Scientist: A phenylalanine on a loop of the target meets several of the binder's side chains at once. The target is a cyanovirin-N domain-containing protein from Colletotrichum, possibly just one domain of it, and the binder is a 63-residue minibinder.

The target sequence is MRMQISLSLVAAAAVQLVAAGDFSKTCNSMSYFSTTLSAKCTNTDYEPYDEDTDIDLTRCLANVGGQVVCRPGSPSFKFCDCGLAGDKKTLNCRCTDSTGTKKASSLNLDTCLSNSNGSLRC

The starting binder is MTPEELSQFSPEIQALINKAYAEAYADAQAQGSKKTYEEIQEALRESILELIESGSFEAQFAN

Predicted structure:
């Protein structure tokens, strides 16, 4: 008998994937301190120009078992010591898990951040 | 953190340290840990001190 999962209601259409915005395509001059990423990002509302912008990654990221992940819907960016990699878009972190163990992880911020008309968004 | 270590910080930082411990304990309980509050404090002491030294601590816990 075939499995009849008609109208499984592929609610997957409602799955809000983390906003993948490829911010590095239209941003430059990236720098990172503490929990804040700063950059110059293109605004094209009328004539293109680069706008200074920053974003507090505590609104975007979570420490899940010592792994840094993009989770803007329920952020929890705590117990992480991070730095920006030489490619200026990868965040390298050492995060402490609930047992006190420090773990290394990396996150490509192009999977998490976008440029919204000159402003960084997650 | 010993009372002596904690007293070296301002009252505002002491409050954030205690907040960080409470959040870590709540997270550990949510993940099924059986560790006591005191065991959680000891497990995270070094990480808190390192974050304070690197300048990342307040931003992670002050919201």

What surrounds that ring?

Colleague: That is the target's F79, and the binder's A24, L44, I48, L51 and F61 lie against it. Nearby, the target offers the charged K78, D81 and K102, and the small polar S34, T35, T96 and S98. Every structure and outcome we discuss is computed, and none is measured.

Scientist: Taking the starting binder as the current lead, would A59V hurt how it sticks to the target?

Colleague: Yes, it's predicted to hurt badly. The binder's A59, in helix 4, rests against the target's T35, and valine does too. The mutant even adds contacts, from the binder's D27 to the target's S98 and from its S56 to the target's S34, so the contacts don't explain the loss. Perhaps a branched side chain suits this helix poorly. We keep alanine.

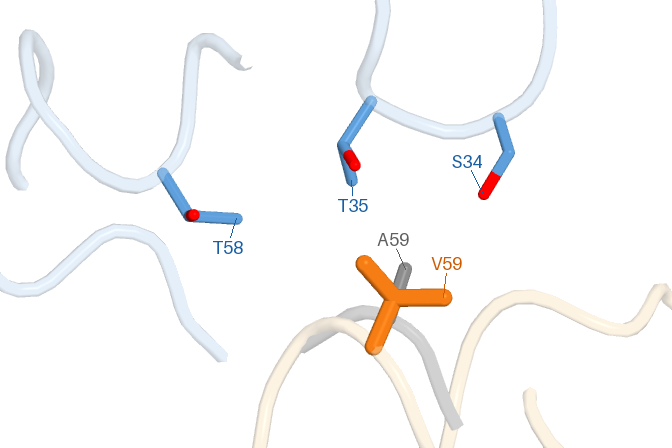
A59V near the target's S34, T35 and T58, with the old side chain in gray, the new one in orange and target residues in blue. Each close-up shows one of several predicted models, with close polar atoms joined by dashes; the description keeps to bonds found in a majority of the models.

Scientist: Say we engineer Q31D into helix 2. Gain, loss, or no real change in binding?

Colleague: A predicted gain. Glutamine and aspartate both hydrogen-bond to the target's S98, but the mutant makes new contacts further along the helix: the binder's A20 meets the target's F79, and its D27 forms a salt bridge with the target's K78. The shorter side chain may let the helix settle closer. This mutant becomes the current lead.

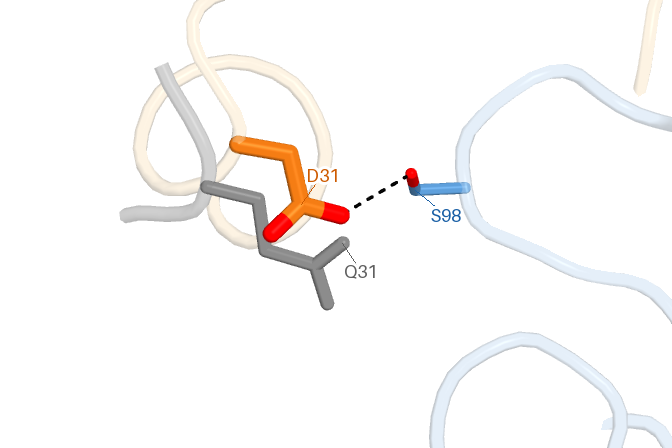
Q31D beside the target's S98.

Scientist: Estimate whether S54K improves, impairs, or maintains binding.

Colleague: It likely maintains it, by the prediction. The binder's S54, in helix 3, only grazes the target's F33 and D81. Lysine lies against D81 and forms a salt bridge with it, while the binder's S56 meets the target's S34. Pairing charges costs both partners some contact with water, which may cancel the benefit. Serine stays.

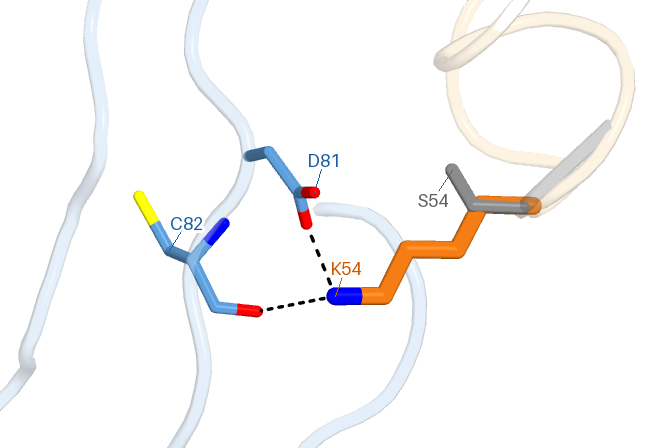
S54K with the target's D81 and C82.

Scientist: Should I expect E46D to leave binding intact, or change it?

Colleague: Expect it to stay intact. The binder's E46, in helix 3, has a salt bridge to the target's K102, and aspartate, one carbon shorter, hardly reaches that lysine. The bridge seems to be worth little. The edit isn't carried forward.

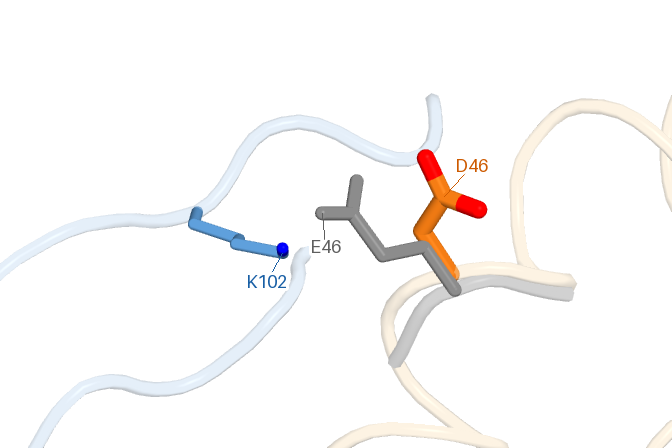
E46D and the target's K102.

Scientist: Which better describes the L51F mutant: a stronger binder than the current lead, or a weaker one?

Colleague: A much weaker one, as modelled. The binder's L51, in helix 3, sits against the target's F79 and D81. With phenylalanine there is no reliable placement of the binder, so I can't describe new contacts. A rigid ring may be too bulky for the space leucine fills. Leucine stays.

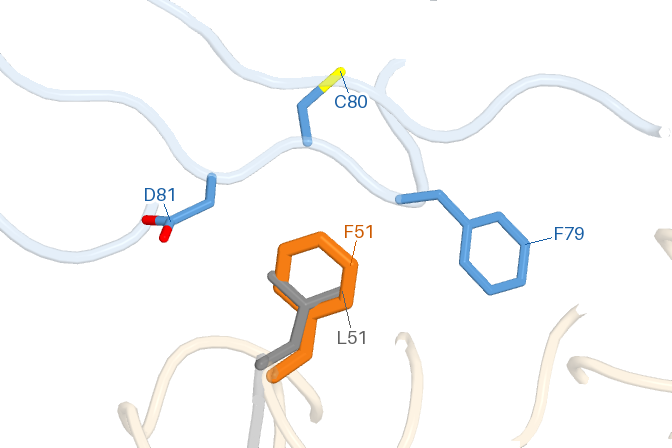
L51F with the target's F79, C80 and D81.

Scientist: Does I48Y reduce binding to the target?

Colleague: Yes, the prediction is a sharp reduction. The binder's I48, a turn earlier in that helix, also presses on the target's F79. This mutant's pose is uncertain as well. Tyrosine brings a large ring and a hydroxyl that needs a partner, and a snug hydrophobic spot probably accommodates neither. We keep isoleucine.

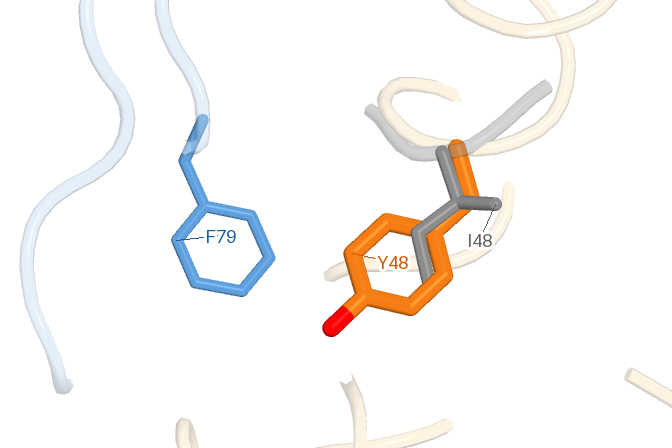
I48Y next to the target's F79.

Scientist: Would A59P hurt how the binder sticks?

Colleague: Yes, it's predicted to hurt a great deal. Alanine touches the target's T35, whereas the proline mutant has no trustworthy pose. Proline restricts the backbone and lacks an amide hydrogen, so it could distort helix 4, where the binder's Q60 hydrogen-bonds to the backbone of the target's F79 and C80. Together with valine, this suggests the position tolerates little beyond a small, helix-friendly residue. Alanine stays.

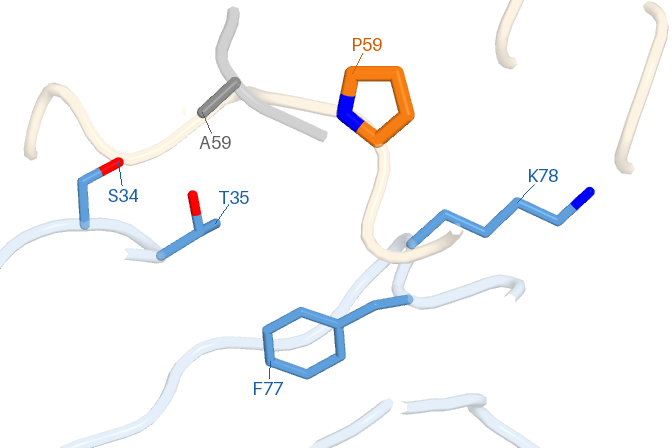
A59P, with the mutant laid onto the earlier design's pose, near the target's S34, T35, F77 and K78.

Scientist: Say we put in K35E. Gain, loss, or no real change?

Colleague: A large predicted loss. The binder's K35, in a loop, hydrogen-bonds to the backbone of the target's T99. Glutamate can't donate that bond and merely brushes the target's S98 and T99. Other contacts go too: the binder's A20 with F79, its D31 with S98, and its G55 with S34. I infer that lysine helps seat the whole binder, though a new negative charge near its own D31 could also matter. We keep lysine.

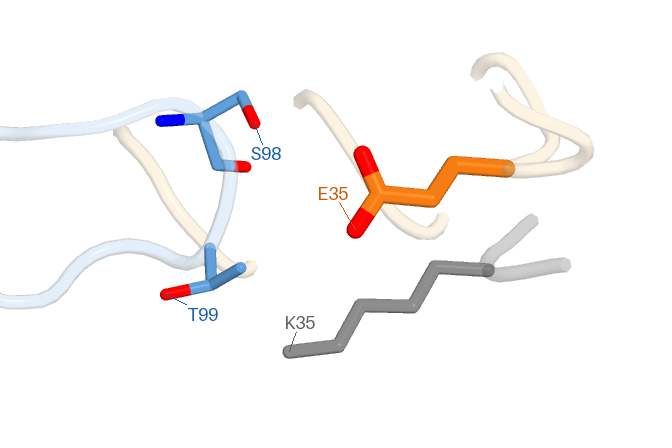
K35E beside the target's S98 and T99.

Scientist: Estimate whether L44F improves, impairs, or maintains binding.

Colleague: It likely improves it, going by the prediction. The binder's L44, in helix 3, contacts the target's F79 and T96. Phenylalanine keeps both and extends to S98 and G100. Glycine has no side chain, so that stretch of the target plausibly leaves room for a flat ring to cover more surface. This mutant becomes the current lead, carrying Q31D with it.

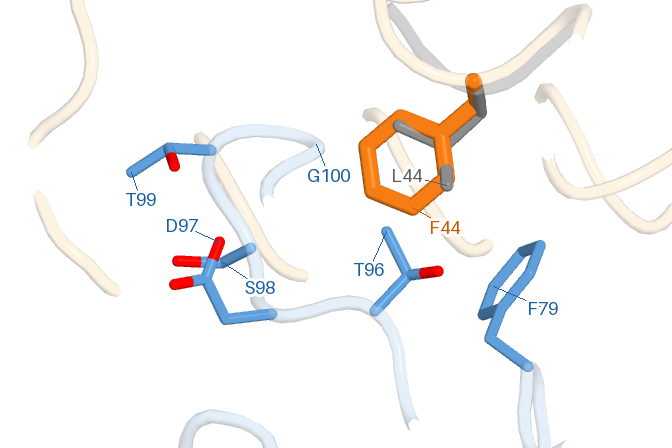
L44F among the target's F79, T96, D97, S98, T99 and G100.

Scientist: Should I expect A28G to leave binding intact, or change it?

Colleague: Expect a change, much for the worse. The binder's A28 makes only glancing contact with the target's S98, yet the glycine mutant can't be placed with confidence. So slight a contact hardly explains that. More likely glycine loosens helix 2, which presents D27 and D31 to the target. Alanine stays.

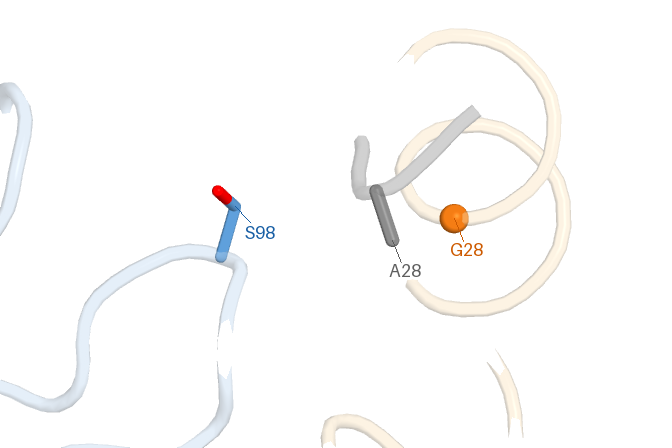
A28G, with the mutant laid onto the earlier design's pose, near the target's S98.

Scientist: Is the E50H mutant a stronger binder than the current lead, or a weaker one?

Colleague: Neither; it's predicted to bind about equally. The binder's E50, in helix 3, forms a salt bridge with the target's K102. Histidine instead leans on the target's D81 and hydrogen-bonds to it. One polar contact apparently substitutes for another, and we keep glutamate.

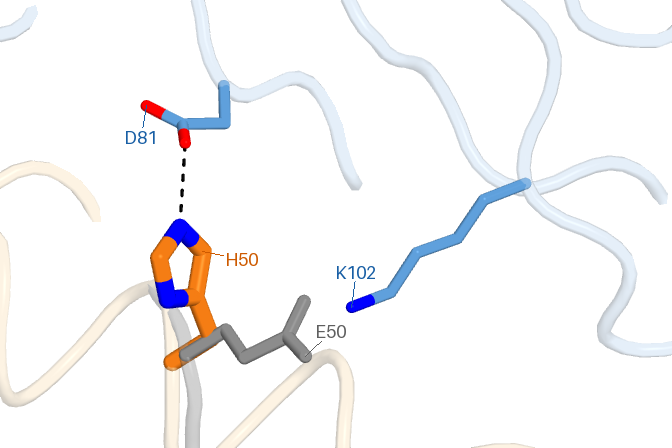
E50H with the target's D81 and K102.

Scientist: Does I48V reduce binding?

Colleague: No, predicted binding holds. Isoleucine sits against the target's F79, while valine, a carbon smaller, scarcely touches it. Set beside tyrosine, that suggests this position forgives a small gap more readily than extra bulk. The current lead is unchanged.

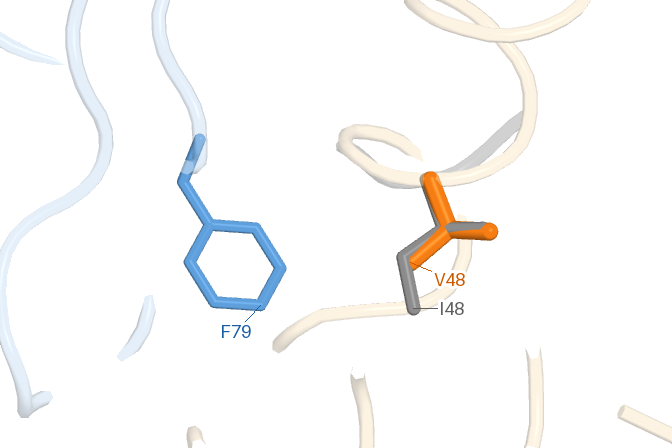
I48V next to the target's F79.

Scientist: Would N18Q hurt how the binder sticks?

Colleague: No, the prediction shows no real effect. The binder's N18 is in helix 2 and has no lasting contact with the target, and neither does glutamine. Exchanging similar amides away from the interface would be expected to matter little. Asparagine stays.

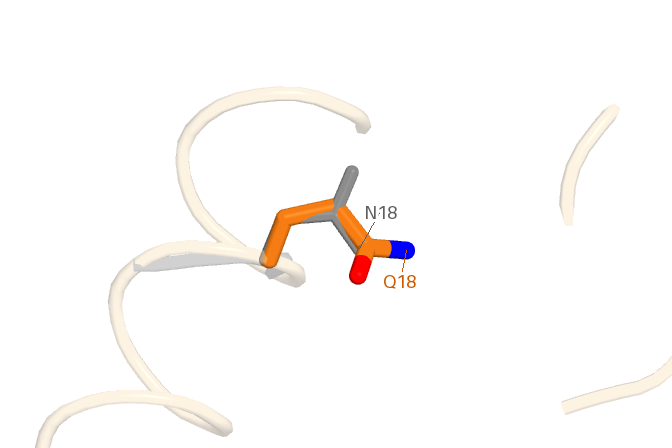
N18Q, with no target residue close enough to be drawn.

Scientist: Say we engineer in K34D. Gain, loss, or no real change?

Colleague: No real change is predicted. Neither lysine nor aspartate at this loop position of the binder engages the target consistently. Reversing the charge next door at K35 is costly, which suggests that the lysine's placement matters more than the binder's net charge. The edit isn't kept.

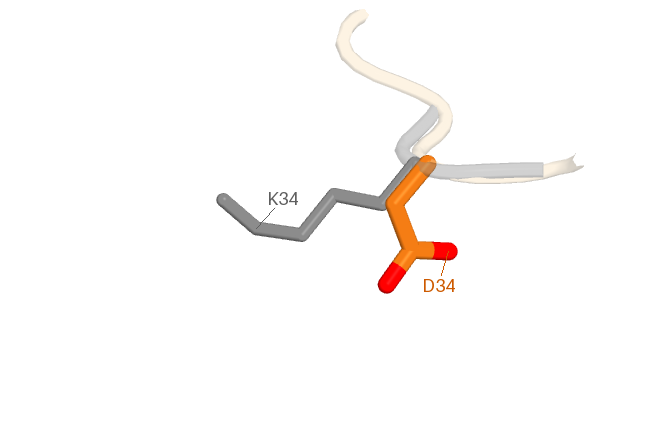
K34D, with no target residue near enough to appear.

Scientist: Estimate whether L51W improves, impairs, or maintains binding.

Colleague: It likely impairs it, and the predicted drop is large. Tryptophan keeps leucine's contacts with the target's F79 and D81 and adds C80 and T96. But the binder's S47 loses both its hydrogen bond and its packing with T96, and its F44 shifts from T96 to the target's T99. The big ring seems to push its neighbors out of place, which fits the phenylalanine result here. Leucine stays.

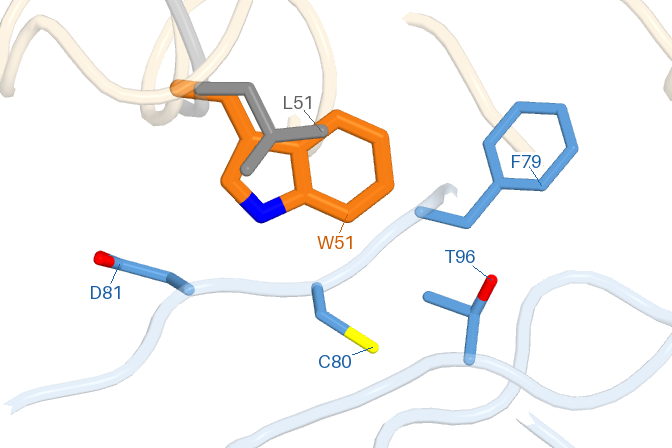
L51W with the target's F79, C80, D81 and T96.

Scientist: Should I expect G55N to leave binding intact, or change it?

Colleague: Expect it to stay intact. The binder's G55, in a loop, hydrogen-bonds through its backbone to the target's S34. Asparagine preserves that bond and adds a contact with the target's F33, to no clear benefit. It often adopts the backbone shapes glycine favors, which may be why it fits. We keep glycine.

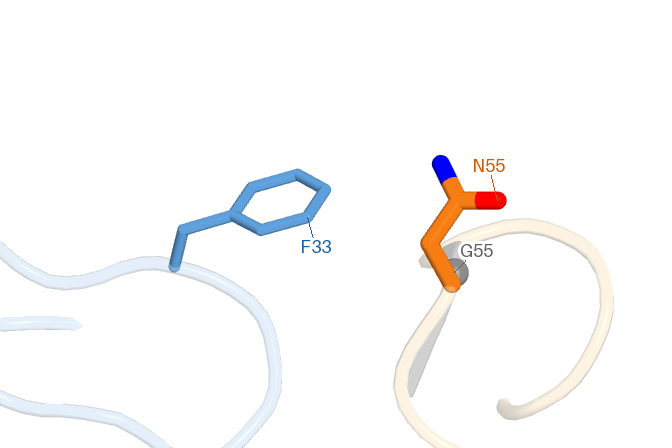
G55N beside the target's F33.

Scientist: Which design comes out best overall?

Colleague: The one carrying Q31D and L44F. It's predicted to bind far better than the starting binder, and its interface is modelled with confidence.

Its sequence is MTPEELSQFSPEIQALINKAYAEAYADAQADGSKKTYEEIQEAFRESILELIESGSFEAQFAN

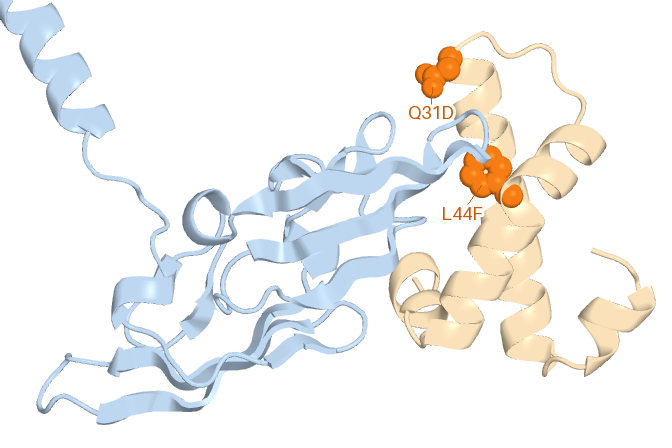
The whole final complex, with the target in pale blue, the binder in pale orange and the side chains that differ from the start as orange spheres.

Scientist: So what does this target want from a binder?

Colleague: The predictions favor a close-fitting hydrophobic cluster around the target's F79, supplied by the binder's A20, A24, F44, I48, L51 and F61. An aromatic ring suits position 44, where it can spread toward the target's S98 and G100. Position 48 does best with isoleucine or valine, and 51 with leucine.

Around that cluster, they favor aspartate at the binder's position 31, facing the target's S98, and lysine at 35, near T99. The best design also pairs its E23 and D27 with the target's K78, and hydrogen-bonds S47 to T96, G55 to S34, and Q60 to the backbone of F79 and C80, though no mutant tests those bonds alone. The binder's positions 18, 34, 46, 50, 54 and 55 each tolerate the edit tried, without a clear gain.

The edits to avoid, on these predictions, are aromatic rings at 48 or 51, glutamate at 35, glycine at 28, and valine or proline at 59. At both 28 and 59, the predictions favor keeping alanine.